# Reading a Nanobody Interface, One Swap at a Time

The surface covered here is a mostly greasy patch, built from two short stretches of helix and a strand, with a polar loop at its edge. It belongs to the large ribosomal subunit protein uL30 from an unclassified Chloroflexota bacterium, and the sequence shown may be one domain of it. The binder is a nanobody, a single antibody domain that grips mainly through its CDR loops. A structure prediction model supplies every pose and outcome below; none is measured in a lab.

Target, uL30: MSEQNNAAATGDKQIKVTLLKSPIRSRGNHKDTIKSLGLHRINDSHVLPDNPAVRGMVNTVRQWVKVEEV

Starting binder, the first baseline: QVQLVESVGGLVQPGDSLRLSCAASGPASLIKSMAWFRQVPGKEREFVSHIFGKDIALYADSVEGRFTISRDSAKRTVYLQMNTLAPEDTAAYYCAASSIDSVLGYRAEYIDSWGQGTLVTVSS

Structure prediction before any mutation:
């Protein structure tokens, strides 16, 4: 319910993105993309709108993250 | 602190376009990302658009395809081009700035500074 309320502010669909691997050794574009997702440490997670911009960022760093549909 | 000054809004007809701008002054560390929110009286302020990183843009579903966010090269003026306006777009539009340079600025709790708001009215 509470996570659904955040979705209503930006749209209906959401995904939860969790950082599973440290970005410390990643190359620049992957590191930048992880940072743009607001992820800094292992197990950081955010519920984000499921839209093309967010999906593009997640796909770029799919090796570092877990994606769960909410 | 950060000061945000929105352009004058307006009264327009359905289908019209309007461009809003917002100039930010203050420390660059507090103006790393910028956003637009809007509020209808009696309702909560809602996200409209956010620009961050290397000009990555995020939009609310209700405005995607009609509105475009951009900013100048100094990242101190943010713009909102609003096309195909409808009566449901009537609201006070607020410029916003955040020290967080990521997607998270779509949430109001991550906004550090707000403009005073500018009224956009789309007649019905």

Residues are numbered sequentially along each chain, not by an antibody scheme.

In the starting model, binder CDR2 places Phe52 against target Met57 and Leu58 against target Pro49. Binder Asp61, in the framework, rests on target Gly11. CDR3 does the most: Ser102 touches target Ser36, Val103 shares a backbone-to-backbone hydrogen bond with Ser36 and reaches target Leu37, Leu48 and Met57, Leu104 covers target Gly38 and His46, and Tyr106 sits on Pro49 while its side chain hydrogen-bonds to the backbone of target Val47.

Each mutant below is built on the baseline, the best design so far.

## 1. Phe52→Leu with Val103→Leu

One swap is in CDR2, the other in CDR3. Think of the pair as a predicted upgrade to binding, and a clear one. Phe52 touched target Met57; Leu52 touches target Ser36 instead. Leu103 keeps the backbone hydrogen bond to Ser36 and the contact with Met57, but loses Leu37 and Leu48. Nearby, binder Leu58 gains target Asn51, and Asp61 gains Asp12 and a side-chain hydrogen bond to the backbone of Lys13. Perhaps the smaller residue at 52 lets the loops settle closer, but the two swaps can't be separated. Both carry forward into the new baseline.

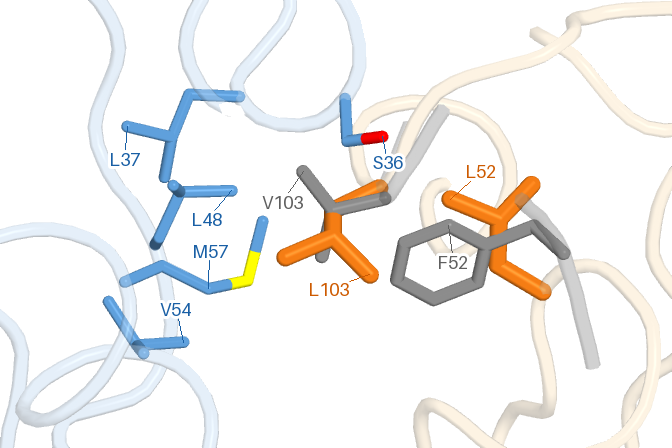
Phe52→Leu and Val103→Leu, with the old side chains in gray, the new ones in orange, and target residues including Ser36 and Met57 in blue. In every panel, a dashed line is a polar contact in that particular model; the text goes by what most predictions agree on, which may be fewer bonds.

## 2. Tyr106→Met with Glu109→Tyr

Both swaps fall in CDR3. The binder bearing them is predicted to stick to the target far worse than the running best. In the baseline, Tyr106 lies on target Leu48 and Pro49 and hydrogen-bonds to the Val47 backbone, while Glu109 has no steady contact. The model can't place either new side chain reliably. Met lacks Tyr's hydroxyl and ring, a likely handicap, though Tyr109 may share the blame. The baseline stays.

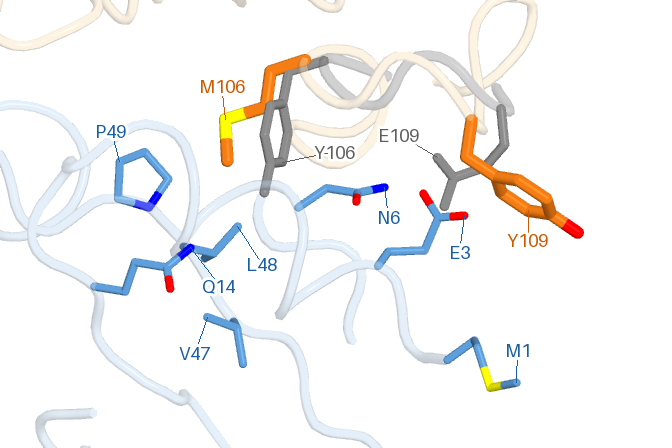
Tyr106→Met and Glu109→Tyr, drawn with target residues including Val47, Leu48 and Pro49.

## 3. Leu52→Ile

This swap returns to CDR2. With Ile52 in place, the binder is predicted to underperform the baseline by a wide margin. Leu52 rests on target Ser36; Ile52 has no position the model trusts. The two side chains are equally large and equally greasy, so shape is the likely difference. Leu52 is kept.

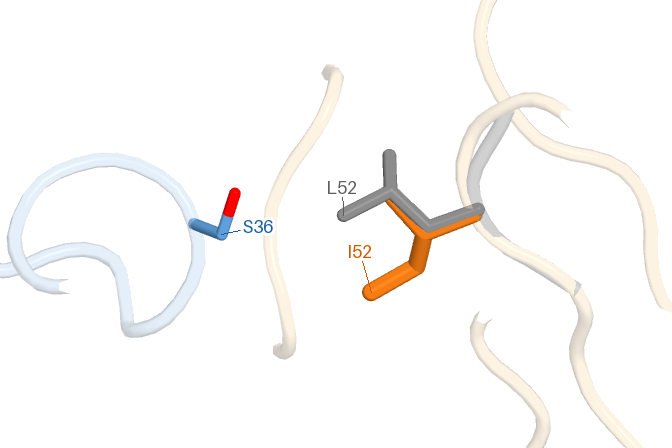
Leu52→Ile, laid onto the earlier design's pose beside target Ser36.

## 4. Tyr106→Arg

Here CDR3 trades an aromatic residue for a charged one. Computationally, the binder carrying Arg106 binds very unfavorably compared with the running best. Tyr106's contacts with target Leu48 and Pro49, and its hydrogen bond to the Val47 backbone, have no dependable replacement. A positive charge probably sits poorly against such greasy neighbors. The baseline is unchanged.

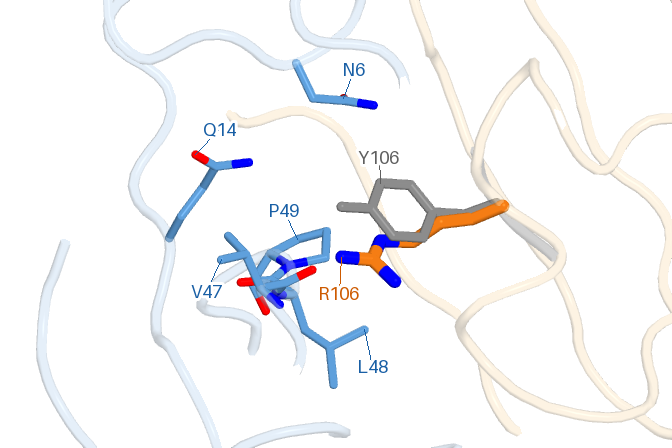
Tyr106→Arg, laid onto the earlier design's pose near target Val47, Leu48 and Pro49.

## 5. Tyr106→Phe

This is the most delicate test of the position, since Phe is Tyr without the hydroxyl. Here's my read on Tyr106→Phe: probably a large loss in affinity, as far as the model can tell. Phe106 still lies on target Leu48 and Pro49, but the hydrogen bond to the Val47 backbone is gone. That suggests the ring alone isn't enough and the hydroxyl matters. Tyr106 stays in the baseline.

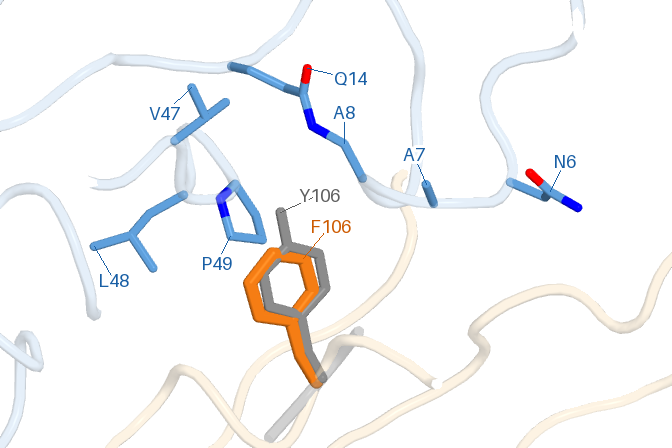
Tyr106→Phe, drawn with target residues including Val47, Leu48 and Pro49.

## 6. Ala57→Leu

Residue 57 is in CDR2, at the rim of the contact. As a result of Ala57→Leu, predicted affinity falls sharply. Ala57 only grazes target Asn51 and Ala53, and Leu57 manages just a light touch on Ala53. The larger change is around it, because the whole pose shifts. Binder Asp101 gains a salt bridge with target Lys35, but Leu58 loses Asn51, Tyr59 loses its backbone hydrogen bond to Asn51, and Asp61 loses the Lys13 backbone. The bulkier side chain may be what pushes the loop away. The swap is dropped.

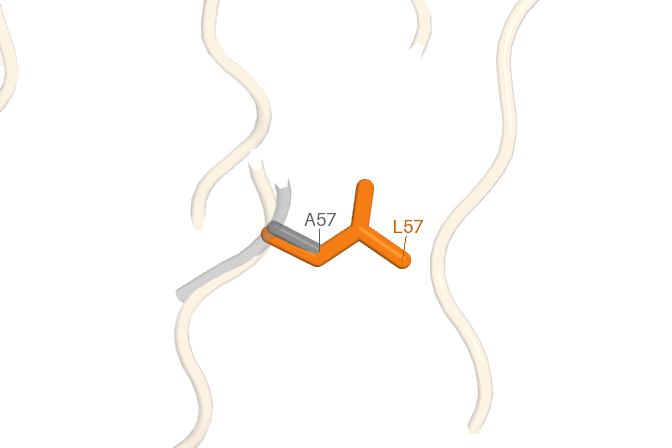
Ala57→Leu, where no target residue is close enough to be drawn.

## 7. Ser102→Tyr

Ser102 is a small polar residue in CDR3. Think of Ser102→Tyr as a steep downgrade to predicted binding. Ser102 nestles against target Ser36, whereas Tyr102 can't be placed with confidence. A large ring probably has too little room here. The baseline holds.

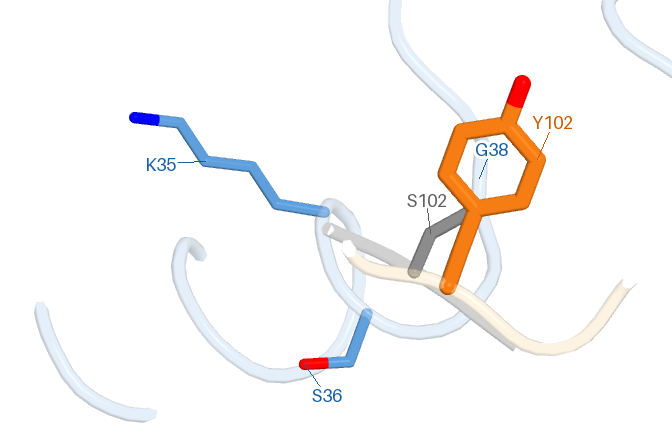
Ser102→Tyr, laid onto the earlier design's pose near target Lys35, Ser36 and Gly38.

## 8. Leu58→Ile

This CDR2 swap changes the side chain's shape but not its size. The binder bearing Ile58 is predicted to stick to the target better than the running best, by a clear step. Yet the contacts look the same: both Leu58 and Ile58 rest on target Pro49 and Asn51. A better fit of the branched side chain is possible, but the listed contacts don't show it. Ile58 joins the baseline.

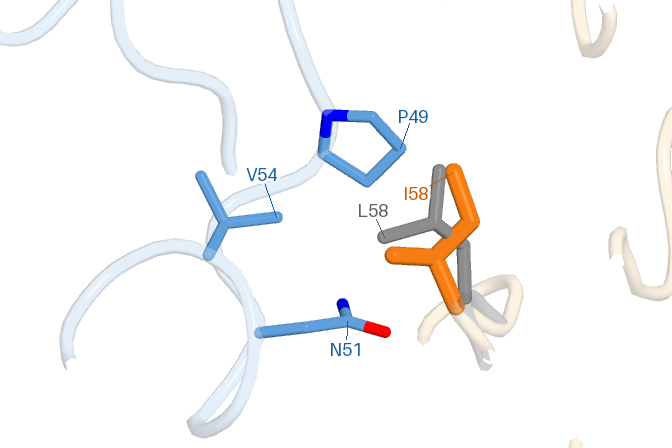
Leu58→Ile, drawn with target Pro49, Asn51 and Val54.

## 9. Ser102→Phe

Another aromatic goes into CDR3 position 102, this time without a hydroxyl. With Phe102 in place, the binder is predicted to underperform the baseline badly. The Ser102 contact with target Ser36 gives way to a side chain with no trustworthy position. As with Tyr, bulk is the likely problem. Ser102 remains.

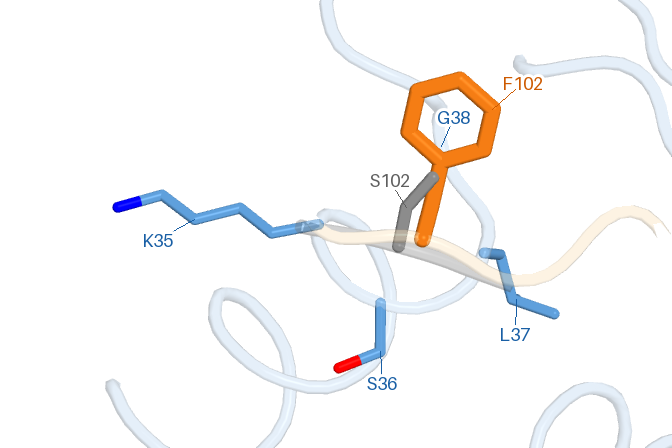
Ser102→Phe, laid onto the earlier design's pose near target Ser36, Leu37 and Gly38.

## 10. Ala57→Thr with Ile58→Leu

These CDR2 neighbors change together, and the second swap restores an earlier residue. Computationally, the binder carrying both binds far less favorably than the running best. Thr57, like Ala57, only skims target Ala53. Leu58 keeps Pro49 but loses the contact with Asn51 that Ile58 makes. Going back to Leu58 should cost something, given mutant 8, but Thr57's share can't be isolated. Neither swap is kept.

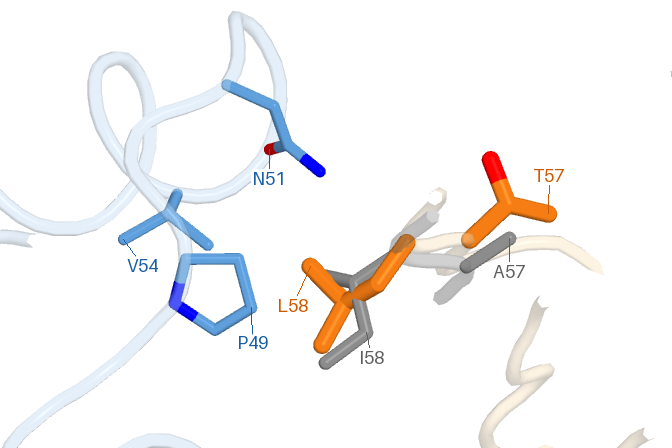
Ala57→Thr and Ile58→Leu, drawn with target Pro49, Asn51 and Val54.

## 11. Ser102→Ala

Ala is even smaller than Ser, but has no hydroxyl. Here's my read on Ser102→Ala: probably a large loss in affinity, again by prediction. The contact with target Ser36 is no longer modeled with confidence. Crowding can't explain this one, so the lost polarity is the likelier cause. The baseline keeps Ser102.

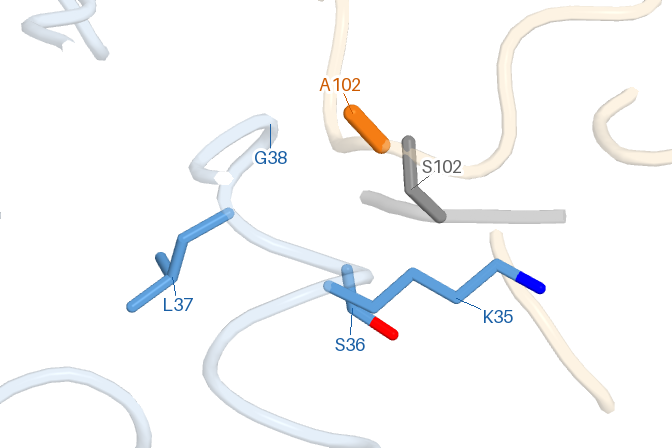
Ser102→Ala, drawn with target Lys35, Ser36, Leu37 and Gly38.

## 12. Ile56→His with Leu104→Met

One swap is in CDR2, the other in CDR3. As a result of the pair, predicted affinity drops steeply. Ile56 makes only a light touch on target Met57, while Leu104 covers target Gly38 and His46. Neither replacement gets a reliable position. His is more polar than Ile, which may suit greasy Met57 poorly, but the swaps can't be told apart. Both are discarded.

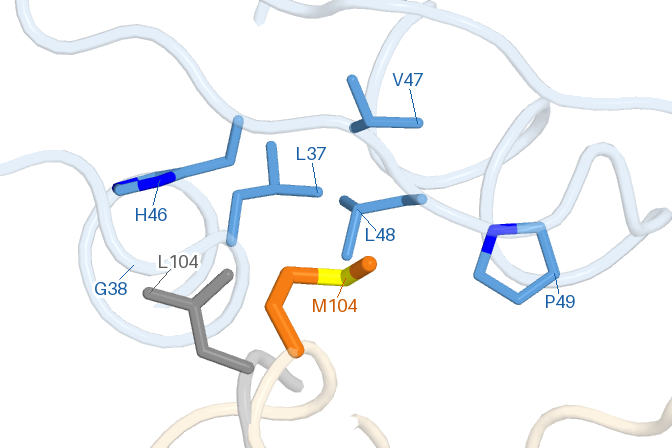
Leu104→Met from this pair, laid onto the earlier design's pose near target Gly38 and His46.

## 13. Arg107→Leu

Arg107 is in CDR3 and has no steady contact with the target. Think of Arg107→Leu as a severe downgrade to predicted binding all the same. Leu107 can't be placed confidently, and with no contact to lose, the interface doesn't explain the drop. Arg107 stays.

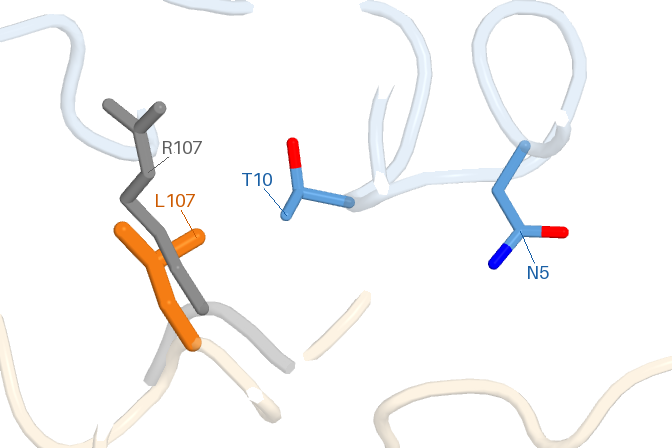
Arg107→Leu, drawn with target Asn5 and Thr10.

## 14. Ala108→Gly

This is a minimal trim in CDR3. The binder bearing Gly108 is predicted to stick to the target much worse than the running best. Neither Ala108 nor Gly108 makes a steady target contact, so the contacts are silent on the reason. The baseline is untouched.

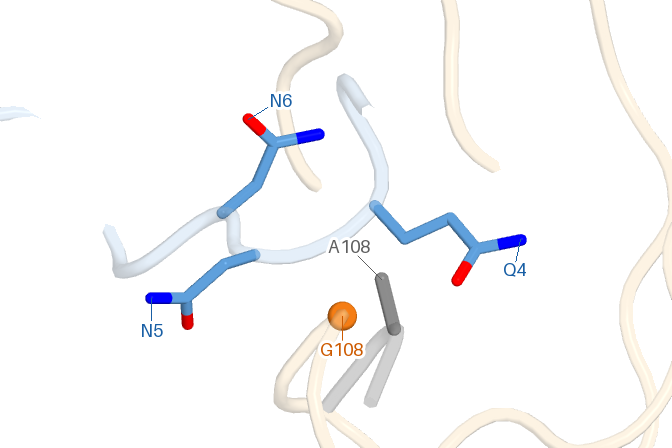
Ala108→Gly, drawn with target Gln4, Asn5 and Asn6.

## 15. Tyr106→Leu with Glu109→Gln

Both positions have been changed together before, with different residues. With Leu106 and Gln109 in place, the binder is predicted to underperform the baseline heavily. Tyr106's grip on target Leu48, Pro49 and the Val47 backbone is replaced by a side chain the model can't settle, and Gln109 is no clearer. Leu is greasy but has neither ring nor hydroxyl, which probably hurts; Gln109's part is unknown. Neither swap advances.

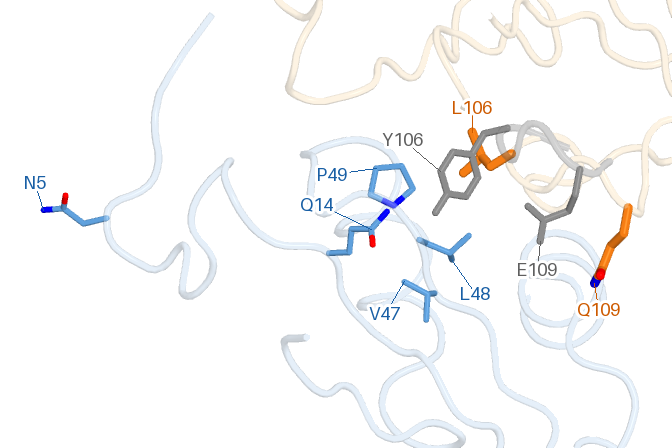
Tyr106→Leu and Glu109→Gln, drawn with target residues including Val47, Leu48 and Pro49.

## 16. Ser102→Thr

Thr keeps Ser's hydroxyl and adds a methyl group. Computationally, the binder carrying Thr102 binds much less favorably than the running best. On paper its contacts look richer: Thr102 keeps target Ser36 and adds Gly38. The contacts therefore don't explain the loss, though even slight extra bulk may be unwelcome. Ser102 stays.

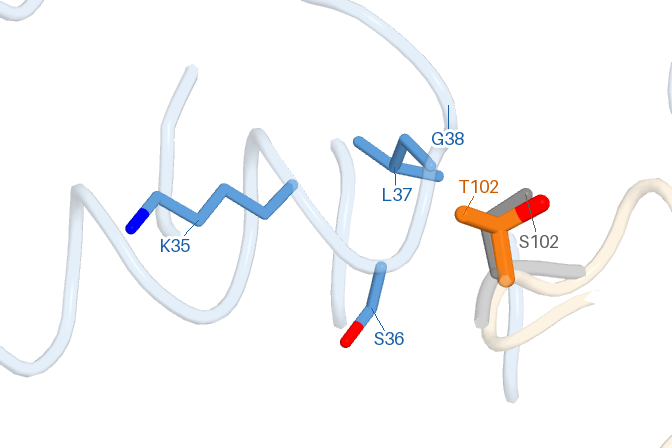
Ser102→Thr, drawn with target Lys35, Ser36, Leu37 and Gly38.

## The design that emerges

The best design is the one from mutant 8, carrying Phe52→Leu, Val103→Leu and Leu58→Ile. It is predicted to bind far better than the start, with moderate confidence in the modeled interface.

Final binder: QVQLVESVGGLVQPGDSLRLSCAASGPASLIKSMAWFRQVPGKEREFVSHILGKDIAIYADSVEGRFTISRDSAKRTVYLQMNTLAPEDTAAYYCAASSIDSLLGYRAEYIDSWGQGTLVTVSS

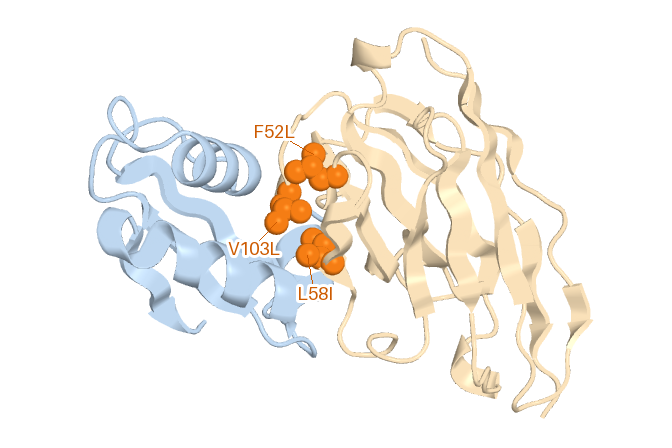
The whole final complex, with the target in pale blue, the binder in pale orange, and the side chains that differ from the start as orange spheres.

## What this target wants from a binder

The predictions favor a Tyr at binder position 106, and this is the clearest lesson. It needs a ring for target Leu48 and Pro49 and a hydroxyl for the Val47 backbone. Phe alone keeps the ring and still falls far behind; Arg also fails alone, while Met and Leu fail only in company.

At 102, facing target Ser36, they favor Ser itself: small and polar. Tyr, Phe, Ala and Thr all fare much worse.

The greasy positions are particular about shape. Leu is favored over Ile at 52, while Ile is favored over Leu at 58, beside target Pro49 and Asn51. Leu103 arrives together with Leu52, so its own merit is unproven, but its backbone bond to Ser36 persists. Leu104, over target Gly38 and His46, is best left alone, though its only test came with a second swap.

Keep Ala57 small, since Leu there disturbs the pose. Be wary, too, of editing Arg107 or Ala108 merely because they don't touch the target: both swaps look costly.

Finally, the Asp61 side chain hydrogen-bonds to the Lys13 backbone, and its own backbone bonds to target Asp12, but the two acids sit close together. No mutant tests that position, so whether another residue would serve better remains open.